The target is a bacterial EfeO-type cupredoxin-like domain-containing protein.

Target sequence: MNNFAFSPGEIVVKPGAKISVTNQDNVGHSFTSDDGQSFDTGVLSQGKSATVTAPTTPGTYPFHCTPHPNMQGTLVVKE

Starting binder sequence: QIRENYDIALIIMWPDKNGKIPGMLAIAFDKEDKSKPYFEIISGAELTEEILDKVELDDELSEEDKEAMKEAIEEAKKLLNQ

Co-folded model of the target and the binder:
């Protein structure tokens, strides 16, 4: 079992927080909500960045990397 | 550990030299107290000062937010150096 990647893998923000995502890896990555509607940077090539806004409704929002669905974590939105 | 909620965050992803899951760092701040950023390394890939030096901030960020993120990056560099 590979534990070093994402335990606990949680990012905690306030509602409406601005989240800047920068990919320095040599393959494409994204920061994409599992629900398909809350946030999505799209696939960022190396050296690219994008900004998304955290949901305004408090809650737990699982996310993944679209090209790599097993790269996943959780965005926790709470006041 | 994640202790507080914050209203701005910067997520940086970089390659793992062993070809495993890439490194991911989240840096979070409270806009009202930018002097105390929080850091969470979400993966085990090695983070280096060179990775932090290459971060380019999104042009859509306000100048205030860019400055806060630059300060947080400098704090992360201090942690790498002790």
């Amino acid at each position: 079992m590979n534990n070093f990647a994402f335990s606990p893998g949680e990012i905690v923000v306030k509602p409406g927080a601005k989240i800047s995502v920068t990919n320095q890896d040599n393959v494409g990555h994204s920061f994409t909500s599992d629900d398909g509607q809350s946030f999505d940077t799209g696939v960022l090539s190396q050296g690219k960045s994008a900004t998304v806004t955290a949901p305004t409704t408090p809650g737990t929002y699982p996310f993944h990397c679209t090209p790599h669905p097993n790269m996943q974590g959780t965005l926790v939105v709470k006041e | 550990q994640i202790r507080e909620n914050y209203d701005i965050a910067l997520i940086i992803m970089w390659p793992d030299k062993n070809g495993k899951i890439p490194g991911m760092l989240a840096i979070a701040f409270d806009k009202e107290d930018k002097s105390k950023p929080y850091f969470e390394i979400i993966s085990g890939a090695e983070l280096t000062e060179e990775i932090l030096d290459k971060v380019e901030l999104d042009d859509e960020l306000s100048e205030e937010d860019k400055e806060a993120m630059k300060e947080a990056i400098e704090e992360a560099k201090k942690l790498l150096n002790q």

All structures and binding effects described here are computed, not measured.

The first design changes the starting binder from I to V at position 2, N to E at 5 and D to F at 7. I2 has no stable target contact, N5 touches target K14 and K78 and hydrogen-bonds to the K78 and E79 backbone, and D7 lies against target K14. Predicted affinity is essentially unchanged. F7 covers target V13, K14 and A17 and keeps its backbone bond to K18, but E5 disengages, so gain and loss may cancel. The starting binder remains the parent.

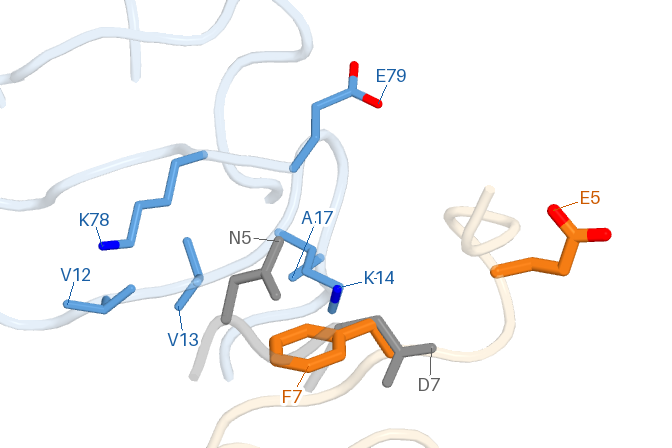
D to F at 7 and N to E at 5 near target V13, K14, A17 and K78, with old side chains gray, new ones orange and target residues blue. Here and below, any dashes link polar atoms that lie close in one sampled model; only those that persist from model to model count as bonds in the text.

The second design substitutes P to G at position 22, a strand residue resting on target H29 and M71, and E to D at 46, in a loop clear of the target. The modelled interaction holds steady. G22 only grazes the target, but binder I21 now reaches target M71, perhaps compensating.

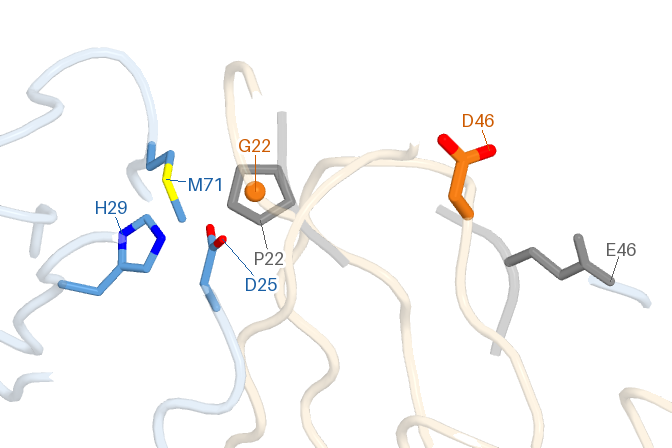
P to G at 22 and E to D at 46, with target D25, H29 and M71.

Next come S to N at position 43 and K to S at 54. Loop residue S43 touches target F6, while helical K54 brushes target Q24. Predicted affinity stays level. S54 hydrogen-bonds to Q24, but N43 leaves F6, an apparently even trade.

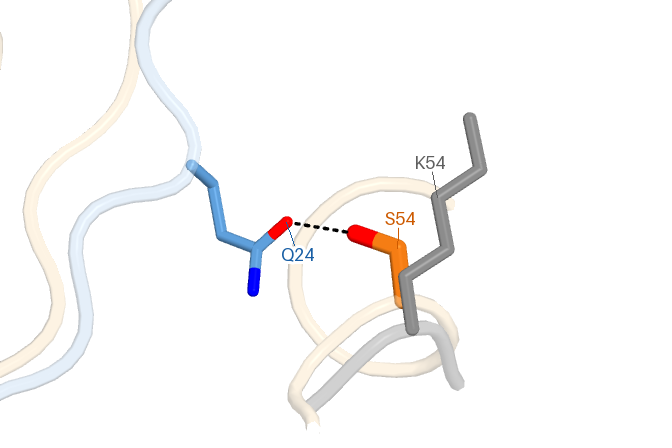
K to S at 54, with target Q24.

Design 4 combines A to W at position 9, D to Y at 58 and L to S at 61. A9, in the binder's first strand, pairs with the backbone of target K18 and S20 and faces I19. D58 hydrogen-bonds to target T51, which L61 skims. The modelled interaction gets weaker, and the complex can no longer be placed reliably. Tryptophan may be too large for the space beside I19, though losing the D58 bonds could also matter.

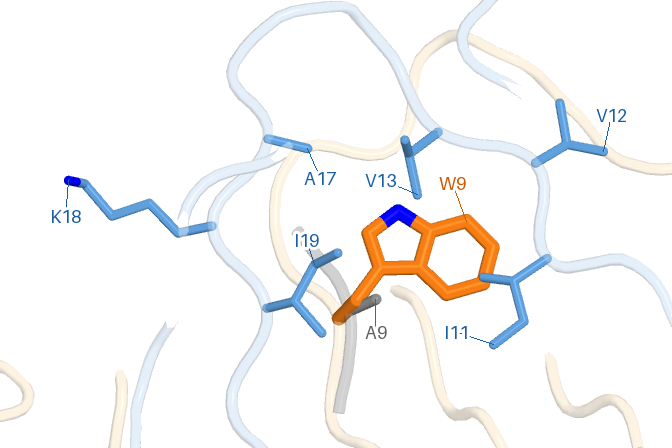
A to W at 9, with target I11, V13, K18 and I19.

In design 5, the substitutions are A to G at position 9, facing target I19, and L to I at 10, against target S20. Predicted affinity changes little. Both side-chain contacts fade, but G9 keeps the backbone bonds, suggesting that strand pairing matters more here than the alanine methyl.

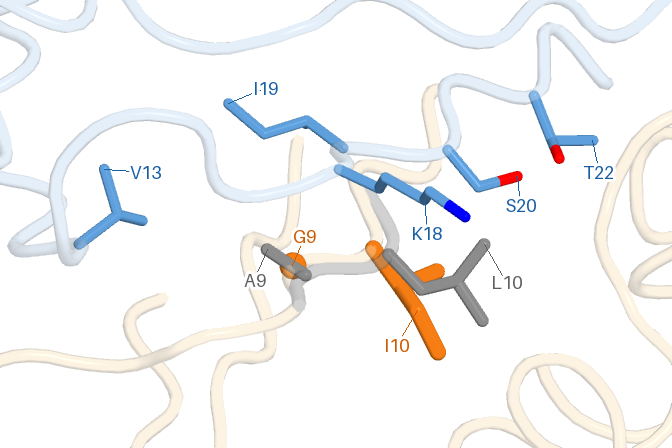
A to G at 9 and L to I at 10, with target K18, I19 and S20.

Design 6 carries I to V at position 2, E to K at 4 and I to V at 11. I2 makes no lasting contact and E4 grazes target V12, whereas binder I11 nestles among target I11, I19, V21 and F31. The modelled interaction is about as strong as before. V11 retains only V21 of that group, along with backbone bonds to target S20 and T22, so a smaller branched side chain seems tolerated.

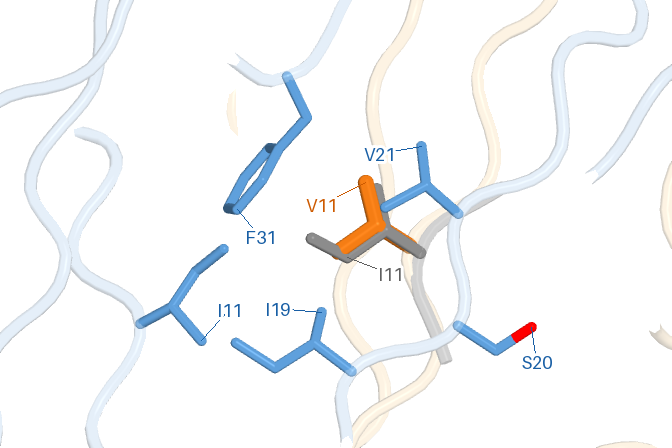
I to V at 11, with target I11, I19, V21 and F31.

Design 7 introduces W to Y at position 14 and I to Y at 42. W14 lightly touches target Q24 and D25, and I42, in the third strand, contacts target F6 and I11. Predicted affinity rises sharply, and this design becomes the parent. Y42 shifts toward target S7 and G9, while Y14 remains marginal. These contacts do not explain so large a gain.

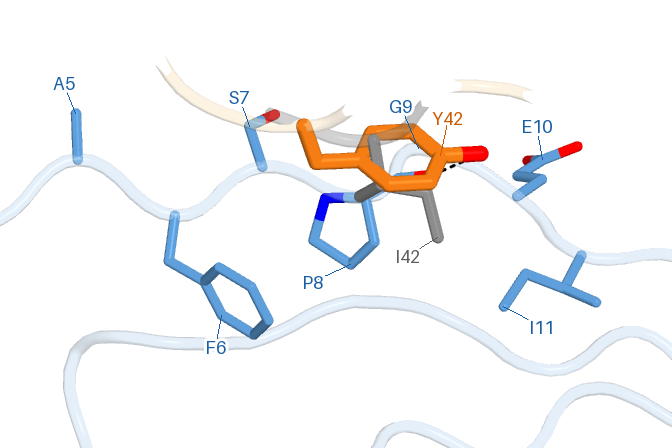
I to Y at 42, with target F6, S7, G9 and I11.

The eighth design makes Y to W at position 6, I to V at 8 and Y to W at 14. Y6 shares a backbone bond with target K14, I8 skims target A17 and K18, and Y14 sits at the fringe of target Q24 and D25. The modelled interaction gets much weaker. W6 adds a backbone bond to target V12, but binder A9 and A26 lose hydrophobic contacts, and the salt bridge from binder D65 to target K18 breaks. The result fits a preference for tyrosine over tryptophan at 14 without isolating it.

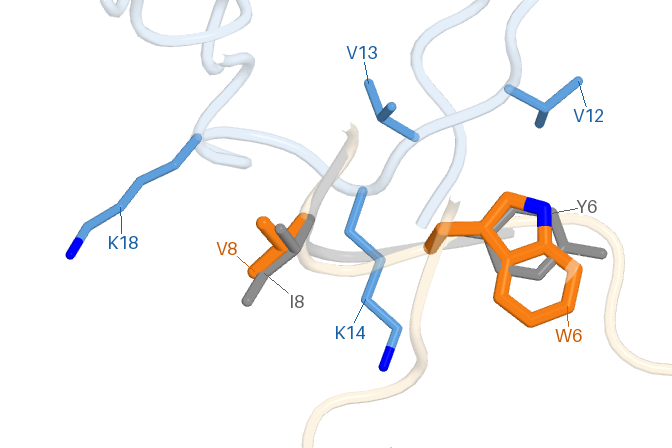
Y to W at 6 and I to V at 8, with target V12, K14 and K18.

Design 9 pairs K to M at position 20, a loop residue without stable target contact, with Y to I at 42, which lies against target S7 and G9. Predicted affinity neither rises nor falls appreciably, and the parent stays. I42 settles on target G9 and I11. Tyrosine at 42 thus seems dispensable, pointing indirectly to Y14 for the earlier gain.

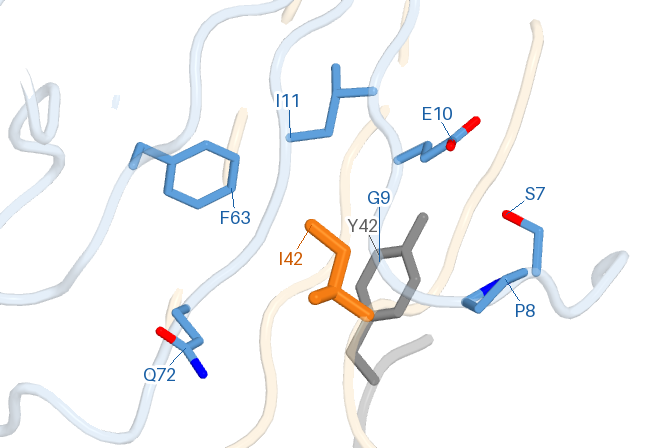
Y to I at 42, with target S7, G9 and I11.

Design 10 has L to Y at position 10, beside target S20, and D to L at 65, the helical partner of target K18. Here predicted affinity falls. Y10 still touches S20, but L65 cannot pair with the lysine's charge, and binder N5 loses its bonds to target K78 and E79. The missing salt bridge is a plausible cause.

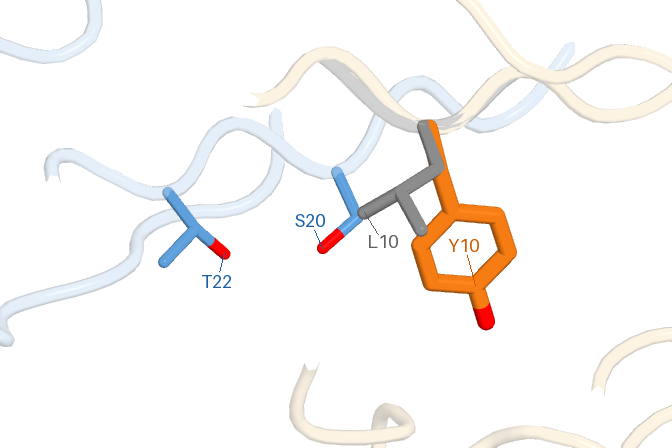
L to Y at 10, with target S20 and T22.

The substitutions in design 11 are M to W at position 24, a strand residue contacting target F63, and D to Y at 30, a loop residue just reaching target K14. The modelled interaction weakens greatly. Yet W24 adds target F31 and M71, and Y30 leans on K14. Added contacts evidently need not help, perhaps because a rigid indole fits less well than flexible methionine, or because an acid near K14 is lost.

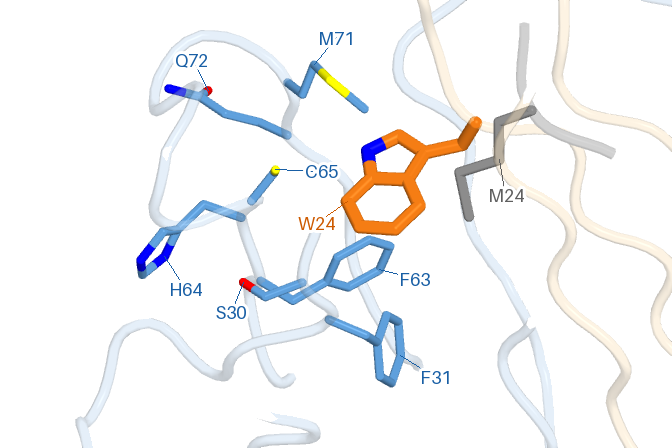
M to W at 24, with target F31, F63 and M71.

Design 12 applies P to R at position 15 and Y to I at 42. P15 ends the first strand against target Q24 and D25, and Y42 touches target S7 and G9. Predicted affinity rises, making this the new parent. R15 forms a salt bridge with D25, and I42 returns to target G9 and I11. Since I42 brought no gain in design 9, the charge pair is the likelier contributor.

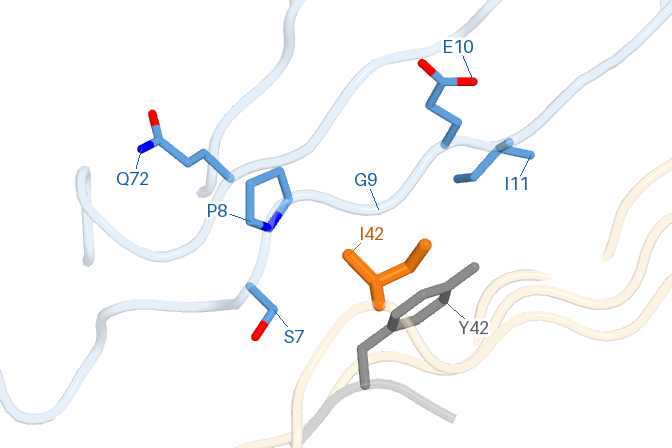
Y to I at 42, with target S7, G9 and I11.

Design 13 brings together I to K at position 41, S to G at 43 and K to S at 54. I41 has no stable target contact, S43 touches target F6, and K54 grazes target Q24. The modelled interaction is much the same, so the parent is kept. K41 stays clear of the target, and S54 again bonds to Q24 as position 43 loosens from F6.

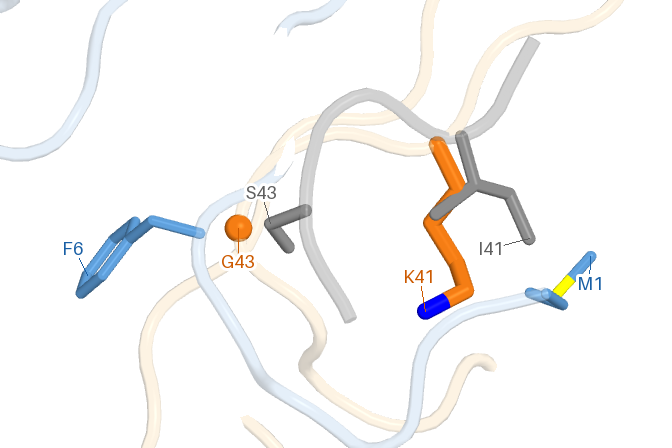
S to G at 43 and I to K at 41, with target M1 and F6.

Design 14 uses A to L at position 28, E to L at 40 and S to G at 43. Strand residues A28 and E40 lightly touch target V12 and G9/E10, respectively, while S43 contacts target F6. The modelled interaction gets stronger, and all three substitutions are carried forward. L28 reaches target I11, L40 skims E10 and I11, and G43 grazes S7. More hydrophobic cover near I11 may help, as may removing an acid beside E10.

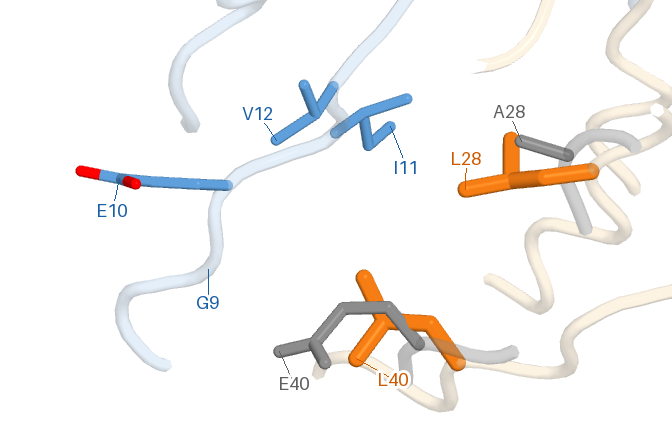
E to L at 40 and A to L at 28, with target G9, E10, I11 and V12.

In design 15, I to M at position 11 accompanies P to T at 22. Binder I11 sits among target I19, V21 and F31, and P22 rests on target F4 and M71. Predicted affinity falls steeply, with no dependable binding arrangement. Valine was tolerated at 11 and glycine at 22, so methionine's longer, unbranched chain may misfit, although threonine's part cannot be separated.

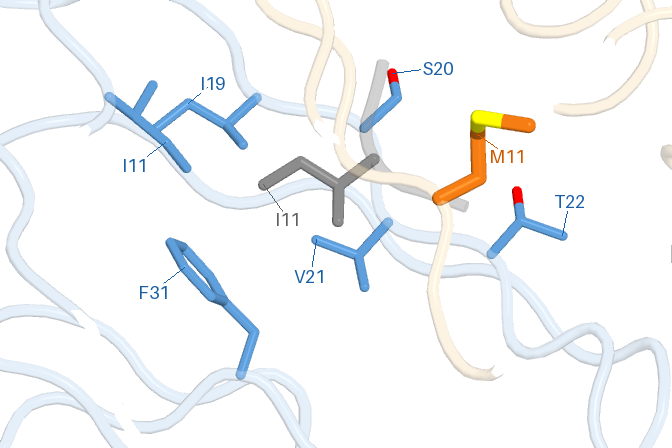
I to M at 11, with target I19, V21 and F31.

Design 16 tests R to P at position 15, L to A at 28 and L to V at 40. R15 pairs with target D25, L28 contacts target I11, and L40 brushes target E10 and I11. The modelled interaction becomes far weaker. P15 touches D25 without a salt bridge, and neither smaller side chain reaches I11, consistent with the proposed reasons for the gains in designs 12 and 14.

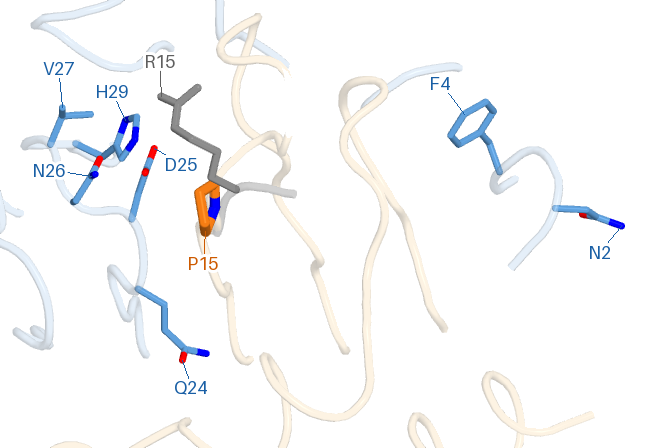
R to P at 15, with target Q24, D25 and H29.

Design 17 makes a single substitution, I to K at position 41, a third-strand site without stable target contact. Predicted affinity rises, and the substitution is kept. K41 does not engage the target either, while binder I12 gains target T22 and L28 loses target I11. Lysine may suit an exposed position better, but the contacts give no clear reason, and it brought no gain in design 13's different context.

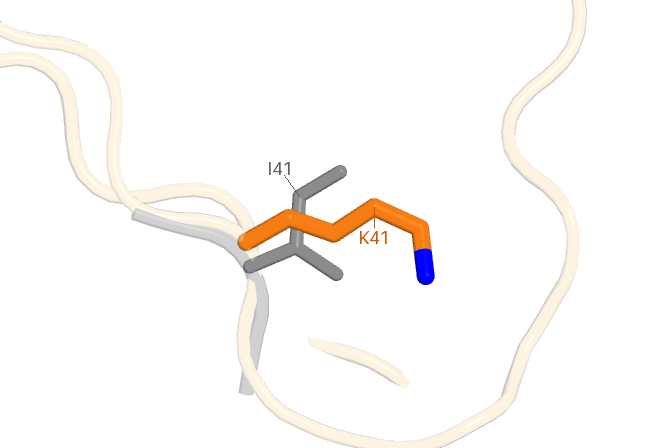
I to K at 41, with no target residue near enough to be drawn.

Design 17 is the best overall, with a confidently modelled interface and much higher predicted affinity than the starting binder. It carries Y14, R15, L28, L40, K41 and G43.

Final binder sequence: QIRENYDIALIIMYRDKNGKIPGMLAILFDKEDKSKPYFLKIGGAELTEEILDKVELDDELSEEDKEAMKEAIEEAKKLLNQ

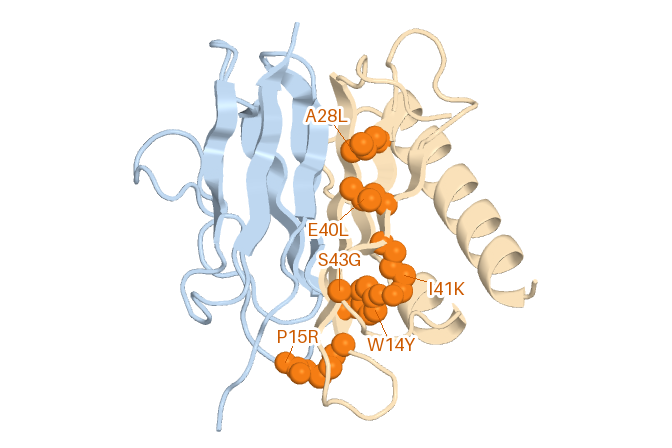
The final complex, with the target pale blue, the binder pale orange and side chains that differ from the start as orange spheres.

For this target, the predictions favor a binder strand, positions 7 to 13, that pairs its backbone with target K18 through D25. They favor a small residue at 9, a branched aliphatic one at 11 facing target V21, and retaining M13 and M24 against the aromatic patch of target F31 and F63. Charges should be complementary at the flanks, with binder R15 opposite target D25 and binder D65 opposite target K18. The best designs also have tyrosine at 14, leucines at 28 and 40 near target I11, and lysine at 41, while 42 accepts isoleucine or tyrosine. Tryptophan at 6, 9 or 24, methionine at 11 and loss of either flanking salt bridge are best avoided, although each was tested only alongside other substitutions.